User: The target is a MoaD family protein from Coprothermobacter proteolyticus: MKLEVEFFATLRLKLPKPTYEVDMPEGSTVKDLMRELDRITGQPVSEELFRGDEVIPGTVLLLNGKNILHLNGIHTPLEPGKVAVFPPVAGG

The starting nanobody is: QVQLVESGGGLVQAGGSLRLSCAASGSIADLIYGGWYRQAPGKQRELVAAILEDDGIDYADSVKGRFTLSRDNAKNTVYLQMNSLKPEDTAVYYCNVYLDGDYWGQGTQVTVSS

The predicted pose of the binder on its target:
Amino acid sequence: MKLEVEFFATLRLKLPKPTYEVDMPEGSTVKDLMRELDRITGQPVSEELFRGDEVIPGTVLLLNGKNILHLNGIHTPLEPGKVAVFPPVAGG
Amino acid sequence: QVQLVESGGGLVQAGGSLRLSCAASGSIADLIYGGWYRQAPGKQRELVAAILEDDGIDYADSVKGRFTLSRDNAKNTVYLQMNSLKPEDTAVYYCNVYLDGDYWGQGTQVTVSS
């Protein structure tokens, strides 16, 4: 399935590209996406957004416009479309 | 669809205060993410403060305790109260909101003299 991932806030400022096209296997979750984003960006993006399986306070992650905190958090199943990623303002 | 207009910038002496306003041309009641960025000459743009849809607020360490972000849904406006200003706060300040997409203001200059 195809996803367009756009980074905002501090990640938009630090990453070489603001947007990445990602191909994920059917049945993948947000957790699987975080591992793939770490791989393709070469940076520990997952650690800026999650502490273990919990969302770090200040993080916003939208799957097709819906905040994953209103879905199943890091275990939310992926859908084709757009992902928007806003890390916390303070680094940690 | 939505236009953002910043105001309240200007010249102020160190230790002074300014209040920035970001007026939206439409409703911000469904705001998912809003905030202020700044960019000083020759430096990268940095995120200063952000407000989330649940009114959670997060600040950069460099401004924490001095700056206060708030919003007024009735006026469709986001504010940044800046106290105890330092010359290092000199920058163009940009308002940003995420609603159904990403929207930016044109920026307002803040200059803090020593």
């Amino acid at each position: 399935m195809k996803l367009e991932v756009e980074f905002f806030a501090t990640l938009r400022l630090k990453l070489p590209k603001p947007t990445y096209e990602v191909d994920m296997p059917e049945g993948s979750t947000v957790k699987d996406l975080m591992r793939e984003l770490d791989r393709i960006t070469g940076q520990p993006v997952s650690e800026e957004l999650f502490r273990g399986d919990e969302v770090i306070p200040g993080t916003v992650l939208l799957l097709n416009g819906k905040n994953i905190l209103h879905l199943n958090g890091i275990h939310t199943p992926l859908e084709p479309g757009k992902v928007a990623v806003f890390p916390p303002v303070a680094g940690g | 669809q939505v236009q953002l207009v910043e105001s309240g910038g200007g010249l102020v002496q160190a230790g002074g205060s300014l209040r920035l306003s970001c007026a939206a041309s439409g409703s911000i009641a469904d705001l998912i993410y809003g905030g202020w960025y700044r960019q000083a000459p020759g430096k990268q743009r940095e995120l200063v403060a952000a407000i989330l849809e649940d009114d959670g607020i997060d600040y950069a360490d460099s401004v924490k305790g001095r700056f206060t972000l708030s919003r007024d849904n009735a006026k469709n406006t986001v504010y940044l109260q800046m106290n105890s200003l330092k010359p290092e706060d000199t920058a163009v300040y940009y308002c940003n909101v995420y609603l159904d997409g990403d929207y930016w203001g044109q920026g307002t200059q803040v200059t803090v003299s020593s």

Where does it sit?

Expert: It covers target strand residues V60, L62 and F86, the stretch around F8 and R12, and the tail near V89. Binder I32, Y33, L52 and Y98 supply nonpolar contacts, E53 hydrogen-bonds to target H70, and D102 pairs with target R12. Numbering is sequential along each chain, and mutations are always the binder's. All structures and outcomes here are computed, with none confirmed by experiment.

User: What does I32→V/D55→G do?

Expert: The modelled interface deteriorates sharply. CDR1's I32 rests on target L62, while CDR2's D55 has no stable partner. The mutant cannot be placed reliably, so contacts offer no explanation.

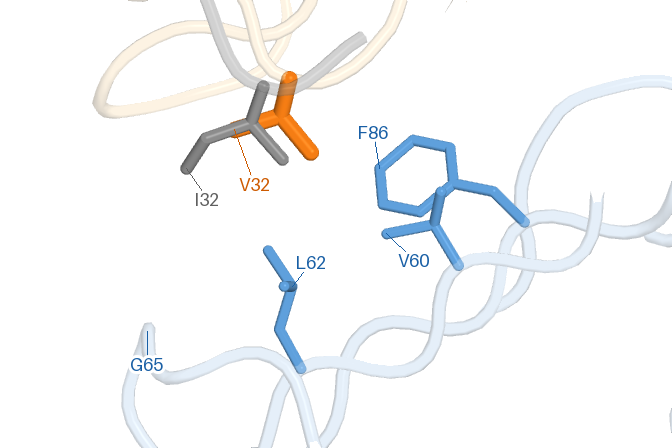
I32→V near target V60, L62 and F86, with the old side chain gray, the new orange and the target blue. These views use one predicted model apiece and draw its polar contacts as dashes; some don't hold up in repeat predictions, and the text doesn't count them.

User: And I32→P/Y98→W?

Expert: Predicted affinity falls steeply, with no dependable pose. CDR3's Y98 lies against target F8, L62 and F86. Tryptophan may crowd that space, or proline may distort CDR1.

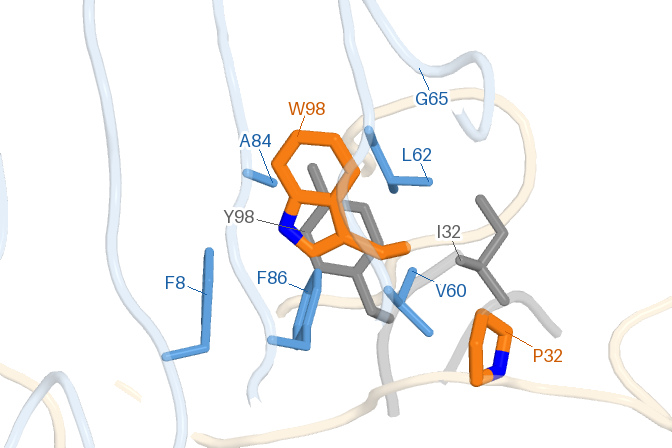
Y98→W and I32→P near target F8, L62 and F86.

User: How does L52→I/I57→T fare?

Expert: The modelled interface improves, making this the incumbent. In CDR2, I52 keeps leucine's contact with target V60 but leaves G58, and framework Y37 stops packing on target A9. Position 57 has no consistent partner either way, so the contacts don't explain the gain.

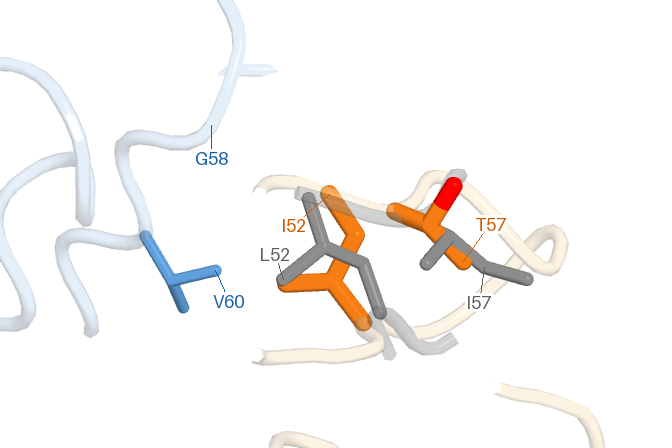
L52→I and I57→T with target G58 and V60.

User: What about Y33→I/D102→I?

Expert: This is predicted to weaken binding greatly. In the incumbent, Y33 meets target A9 and F86, and CDR3's D102 touches target F8 and forms a salt bridge with R12. The mutant's placement is uncertain, perhaps because both ring and charge are gone.

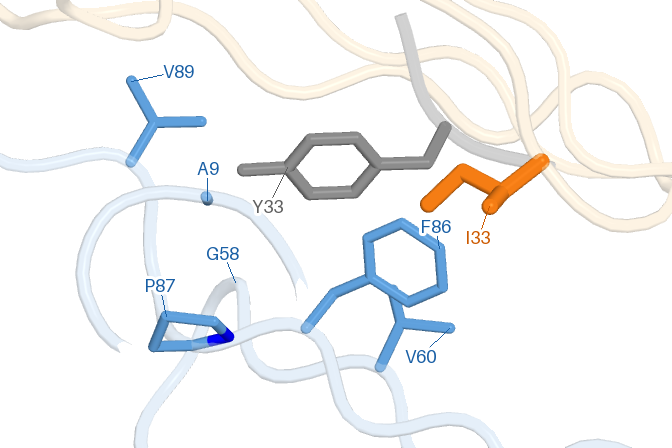
Y33→I near target A9, V60 and F86.

User: And Y33→V/A50→S?

Expert: Predicted affinity falls a long way, and no trustworthy pose emerges. Valine may fill the space beside target F86 poorly, while serine adds polarity where CDR2's A50 grazes target V89.

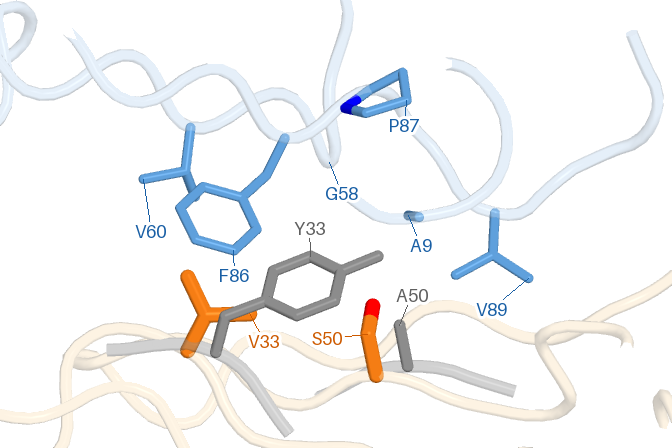
Y33→V and A50→S near target A9, F86 and V89.

User: What comes of I32→V/I52→E?

Expert: The round is predicted to impair binding severely. V32 still reaches target L62, but E52 only brushes G58 and V60, and binder E53 loses a hydrogen bond to target N67. A charge probably suits nonpolar V60 badly.

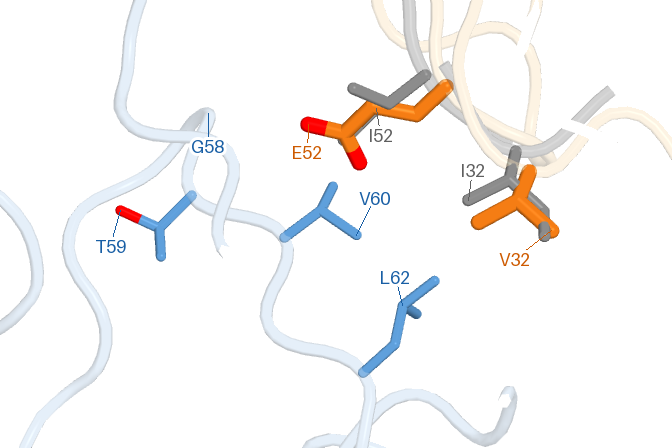
I52→E and I32→V with target G58, V60 and L62.

User: How about I32→V/Y33→N?

Expert: The modelled interface deteriorates markedly, leaving the pose unresolved. Small, polar asparagine is plausibly a poor substitute for a ring against target A9 and F86, though V32 could contribute.

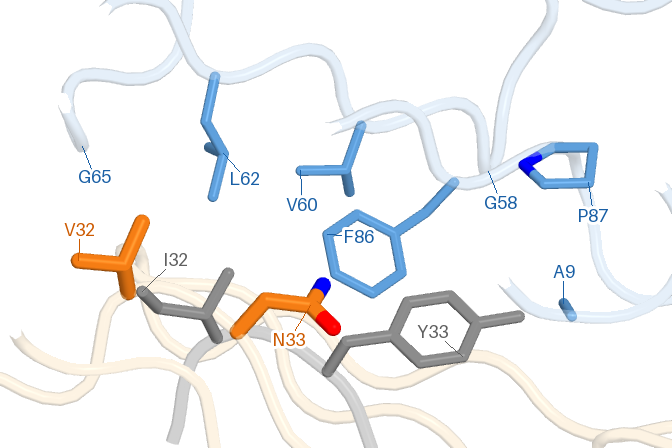
Y33→N and I32→V near target A9, L62 and F86.

User: What happens with Y33→V/Y59→H?

Expert: Predicted affinity falls heavily. V33 keeps target F86 but trades A9 for V60, and binder Y98 regains L62. CDR2's position 59 skims target V89 and A90 with either side chain, so the missing ring at 33 is the likelier cause.

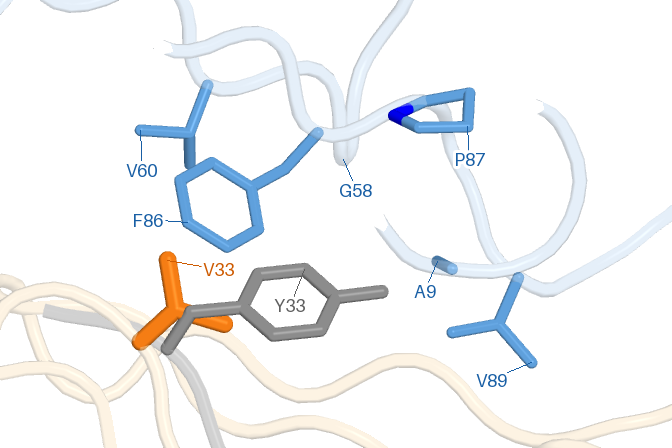
Y33→V with target A9, V60 and F86.

User: And I52→A/Y98→D?

Expert: The pair is predicted to weaken binding drastically, with no reliable placement. Alanine offers target V60 less surface, and aspartate replaces the ring beside target F8 and F86 with a charge. Either could be responsible.

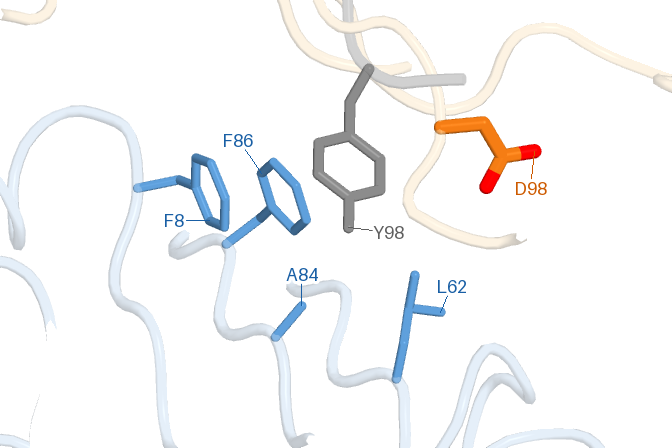
Y98→D near target F8, L62 and F86.

User: What does A50→H/D102→E give?

Expert: The modelled interface deteriorates substantially. H50 presses on target P88 and V89, and E102 preserves both the F8 contact and the R12 salt bridge. Binder Y37 gains a hydrogen bond to target A9's backbone and Y98 reaches L62, while Y33 leaves A9. The larger side chains may shift the fit, but the contacts give no clear cause.

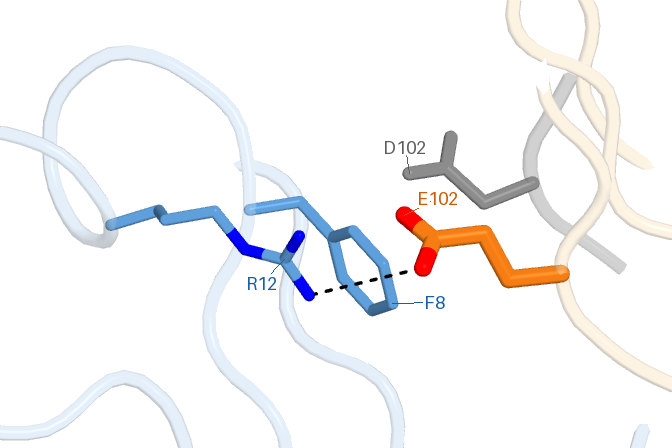
D102→E with target F8 and R12.

User: How about I32→V/G56→Y?

Expert: Predicted affinity rises, and both mutations enter the incumbent. V32 retains target L62. In CDR2, where glycine had no lasting contact, Y56 lies on target P57 and G58. Binder I52 also gains G58, and Y98 meets L62. Aromatic rings pack well against proline, making Y56 the probable contributor, although it isn't tested alone.

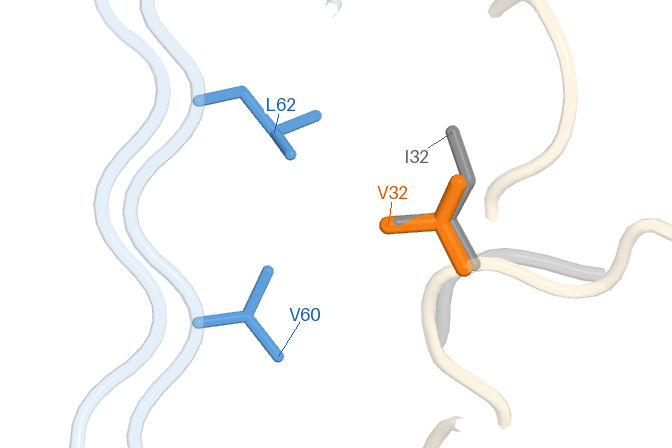
I32→V with target V60 and L62.

User: And Y56→E/Y59→R?

Expert: This is predicted to impair binding considerably. E56 gives up target P57 and G58, R59 only grazes V89 and A90 as tyrosine did, and binder Y33 loses A9. That fits a useful role for the ring at 56.

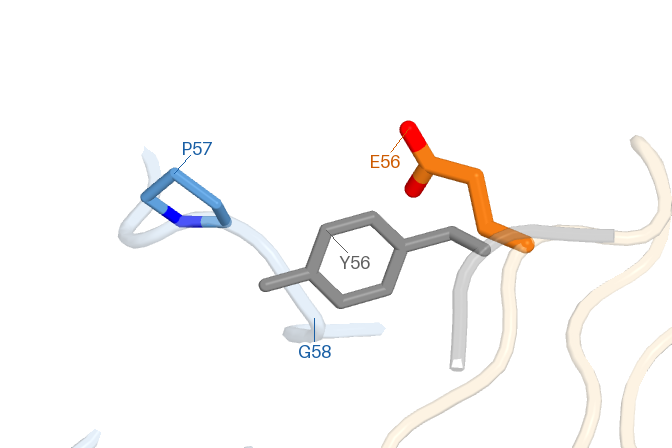
Y56→E with target P57 and G58.

User: What about V32→A/E53→D?

Expert: Predicted affinity falls sharply. A32 still touches target L62, and CDR2's D53 still hydrogen-bonds to H70. Elsewhere, binder Y33, Y37 and L47 lose target A9, L13 and T10 respectively, suggesting that the shorter side chains change how the nanobody sits.

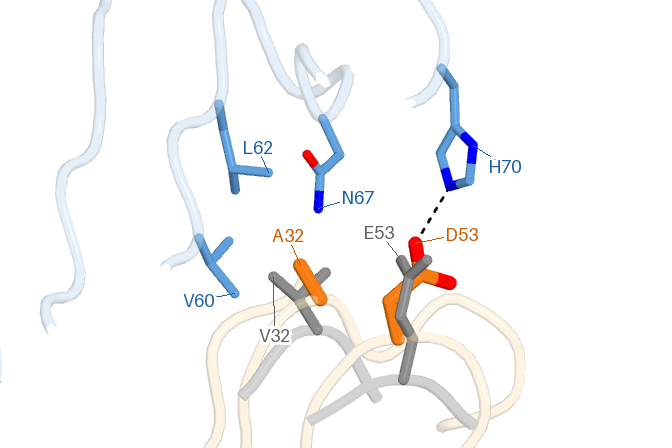
V32→A and E53→D with target L62, N67 and H70.

User: How does Y33→H/I52→V fare?

Expert: It is predicted to strengthen binding and becomes the incumbent. H33 keeps target F86 while releasing A9, and V52 covers G58 and V60 as isoleucine did. Histidine preserves a flat ring and valine a branched nonpolar surface, but no added contact explains the gain.

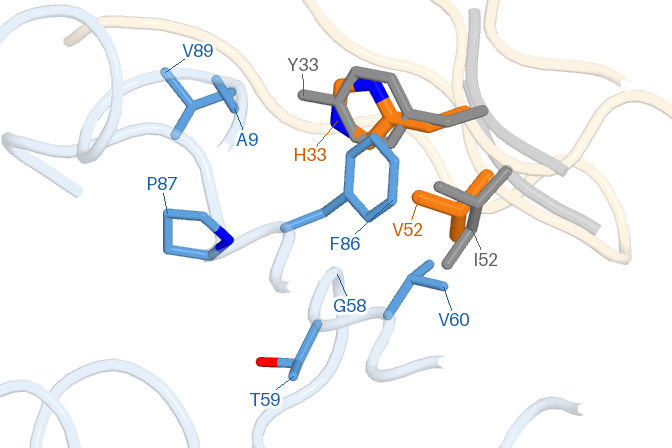
Y33→H and I52→V with target G58, V60 and F86.

User: And V32→Y/Y98→I?

Expert: The modelled interface deteriorates greatly, with no credible pose. Tyrosine may be too bulky beside target L62, and isoleucine removes the ring facing F8 and F86.

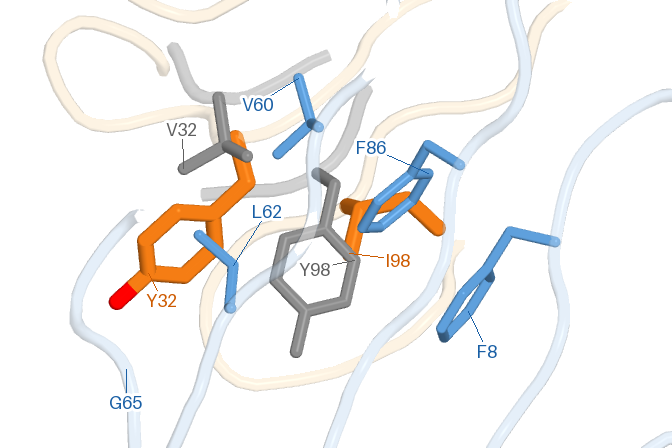
Y98→I and V32→Y near target F8, L62 and F86.

User: What comes of V52→N/Y56→F?

Expert: A large fall in affinity is predicted. F56 maintains contact with target P57 and G58, whereas N52 leaves G58 and scarcely reaches V60. Polarity at 52 seems the likelier problem, though tyrosine's lost hydroxyl could matter.

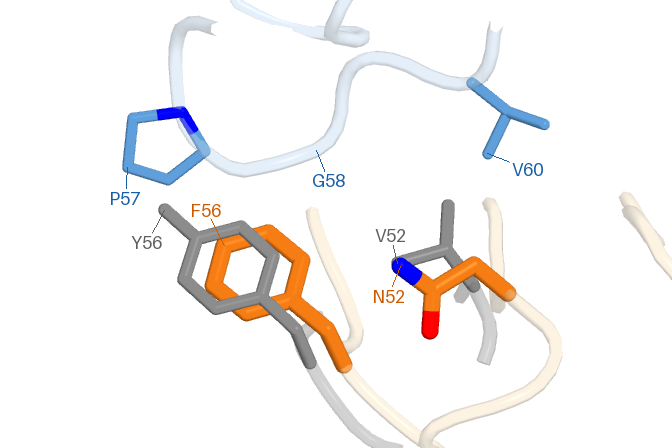
Y56→F and V52→N with target P57, G58 and V60.

User: How about D58→N/D102→A?

Expert: These are predicted to weaken binding severely. CDR2's N58 stays on target V89 and adds a hydrogen bond to its backbone, and binder Y37 gains packing and a backbone hydrogen bond at target A9. A102 keeps F8 but loses the R12 salt bridge, which probably outweighs those additions.

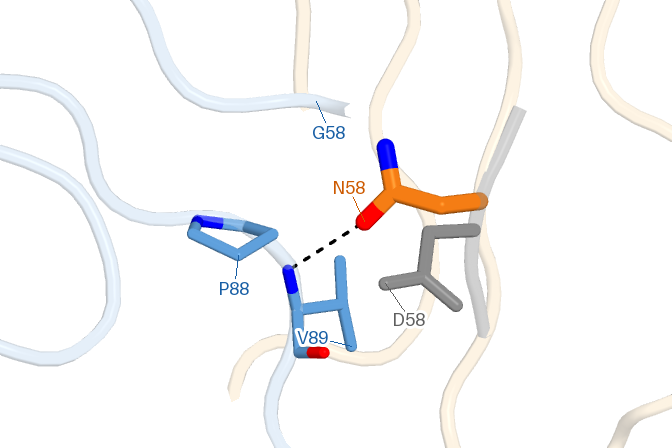
D58→N with target P88 and V89.

User: And E53→D/D102→H?

Expert: Predicted affinity falls steeply. The shorter D53 loses glutamate's hydrogen bonds to target N67 and H70, and H102 touches F8 without pairing with R12. Both losses plausibly contribute.

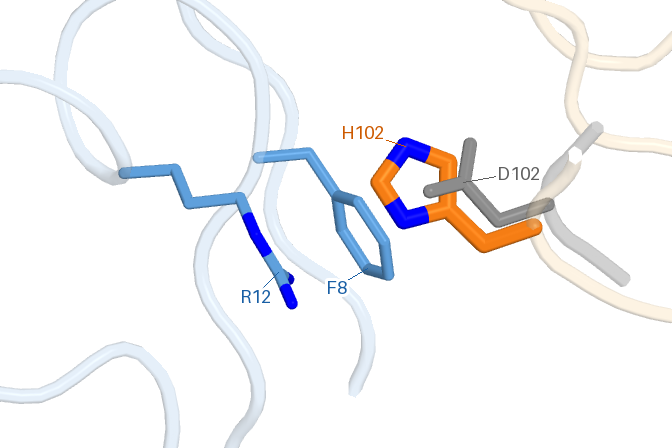
D102→H with target F8 and R12.

User: Which design is best overall?

Expert: The incumbent carrying I32→V/Y33→H/L52→V/G56→Y/I57→T, whose predicted interface is confident and far better than the start's: QVQLVESGGGLVQAGGSLRLSCAASGSIADLVHGGWYRQAPGKQRELVAAIVEDDYTDYADSVKGRFTLSRDNAKNTVYLQMNSLKPEDTAVYYCNVYLDGDYWGQGTQVTVSS

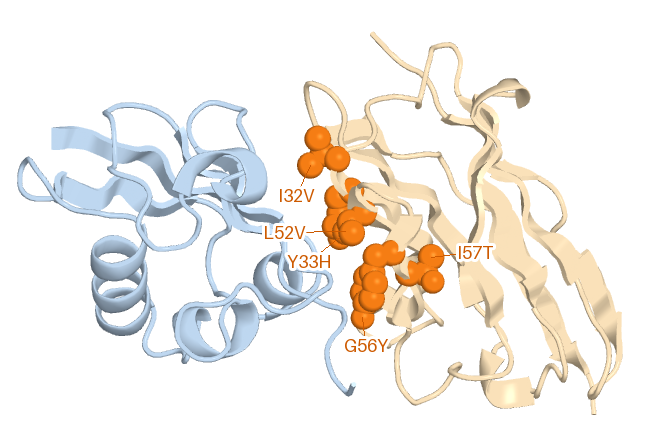
The final complex, target pale blue and binder pale orange, with side chains that differ from the start as orange spheres.

User: What does this target want from a binder?

Expert: The predictions favor modest branched nonpolar side chains at binder 32 and 52, against target L62 and V60. They favor rings elsewhere: histidine or tyrosine at 33 against target F86, tyrosine at 98 against F8 and F86, and tyrosine at 56 over P57 and G58.

Around these, they favor keeping binder E53 for target N67 and H70, and D102 for R12. Binder Y37, L47, D58 and D61 complete the interface at target L13, A9 and T10, V89, and G91 respectively.

Designs fare poorly in the predictions when they put polar side chains at 52, remove the rings at 33, 56 or 98, shorten E53, or replace D102, even with glutamate. Every mutation comes paired with another, so these preferences remain inferences.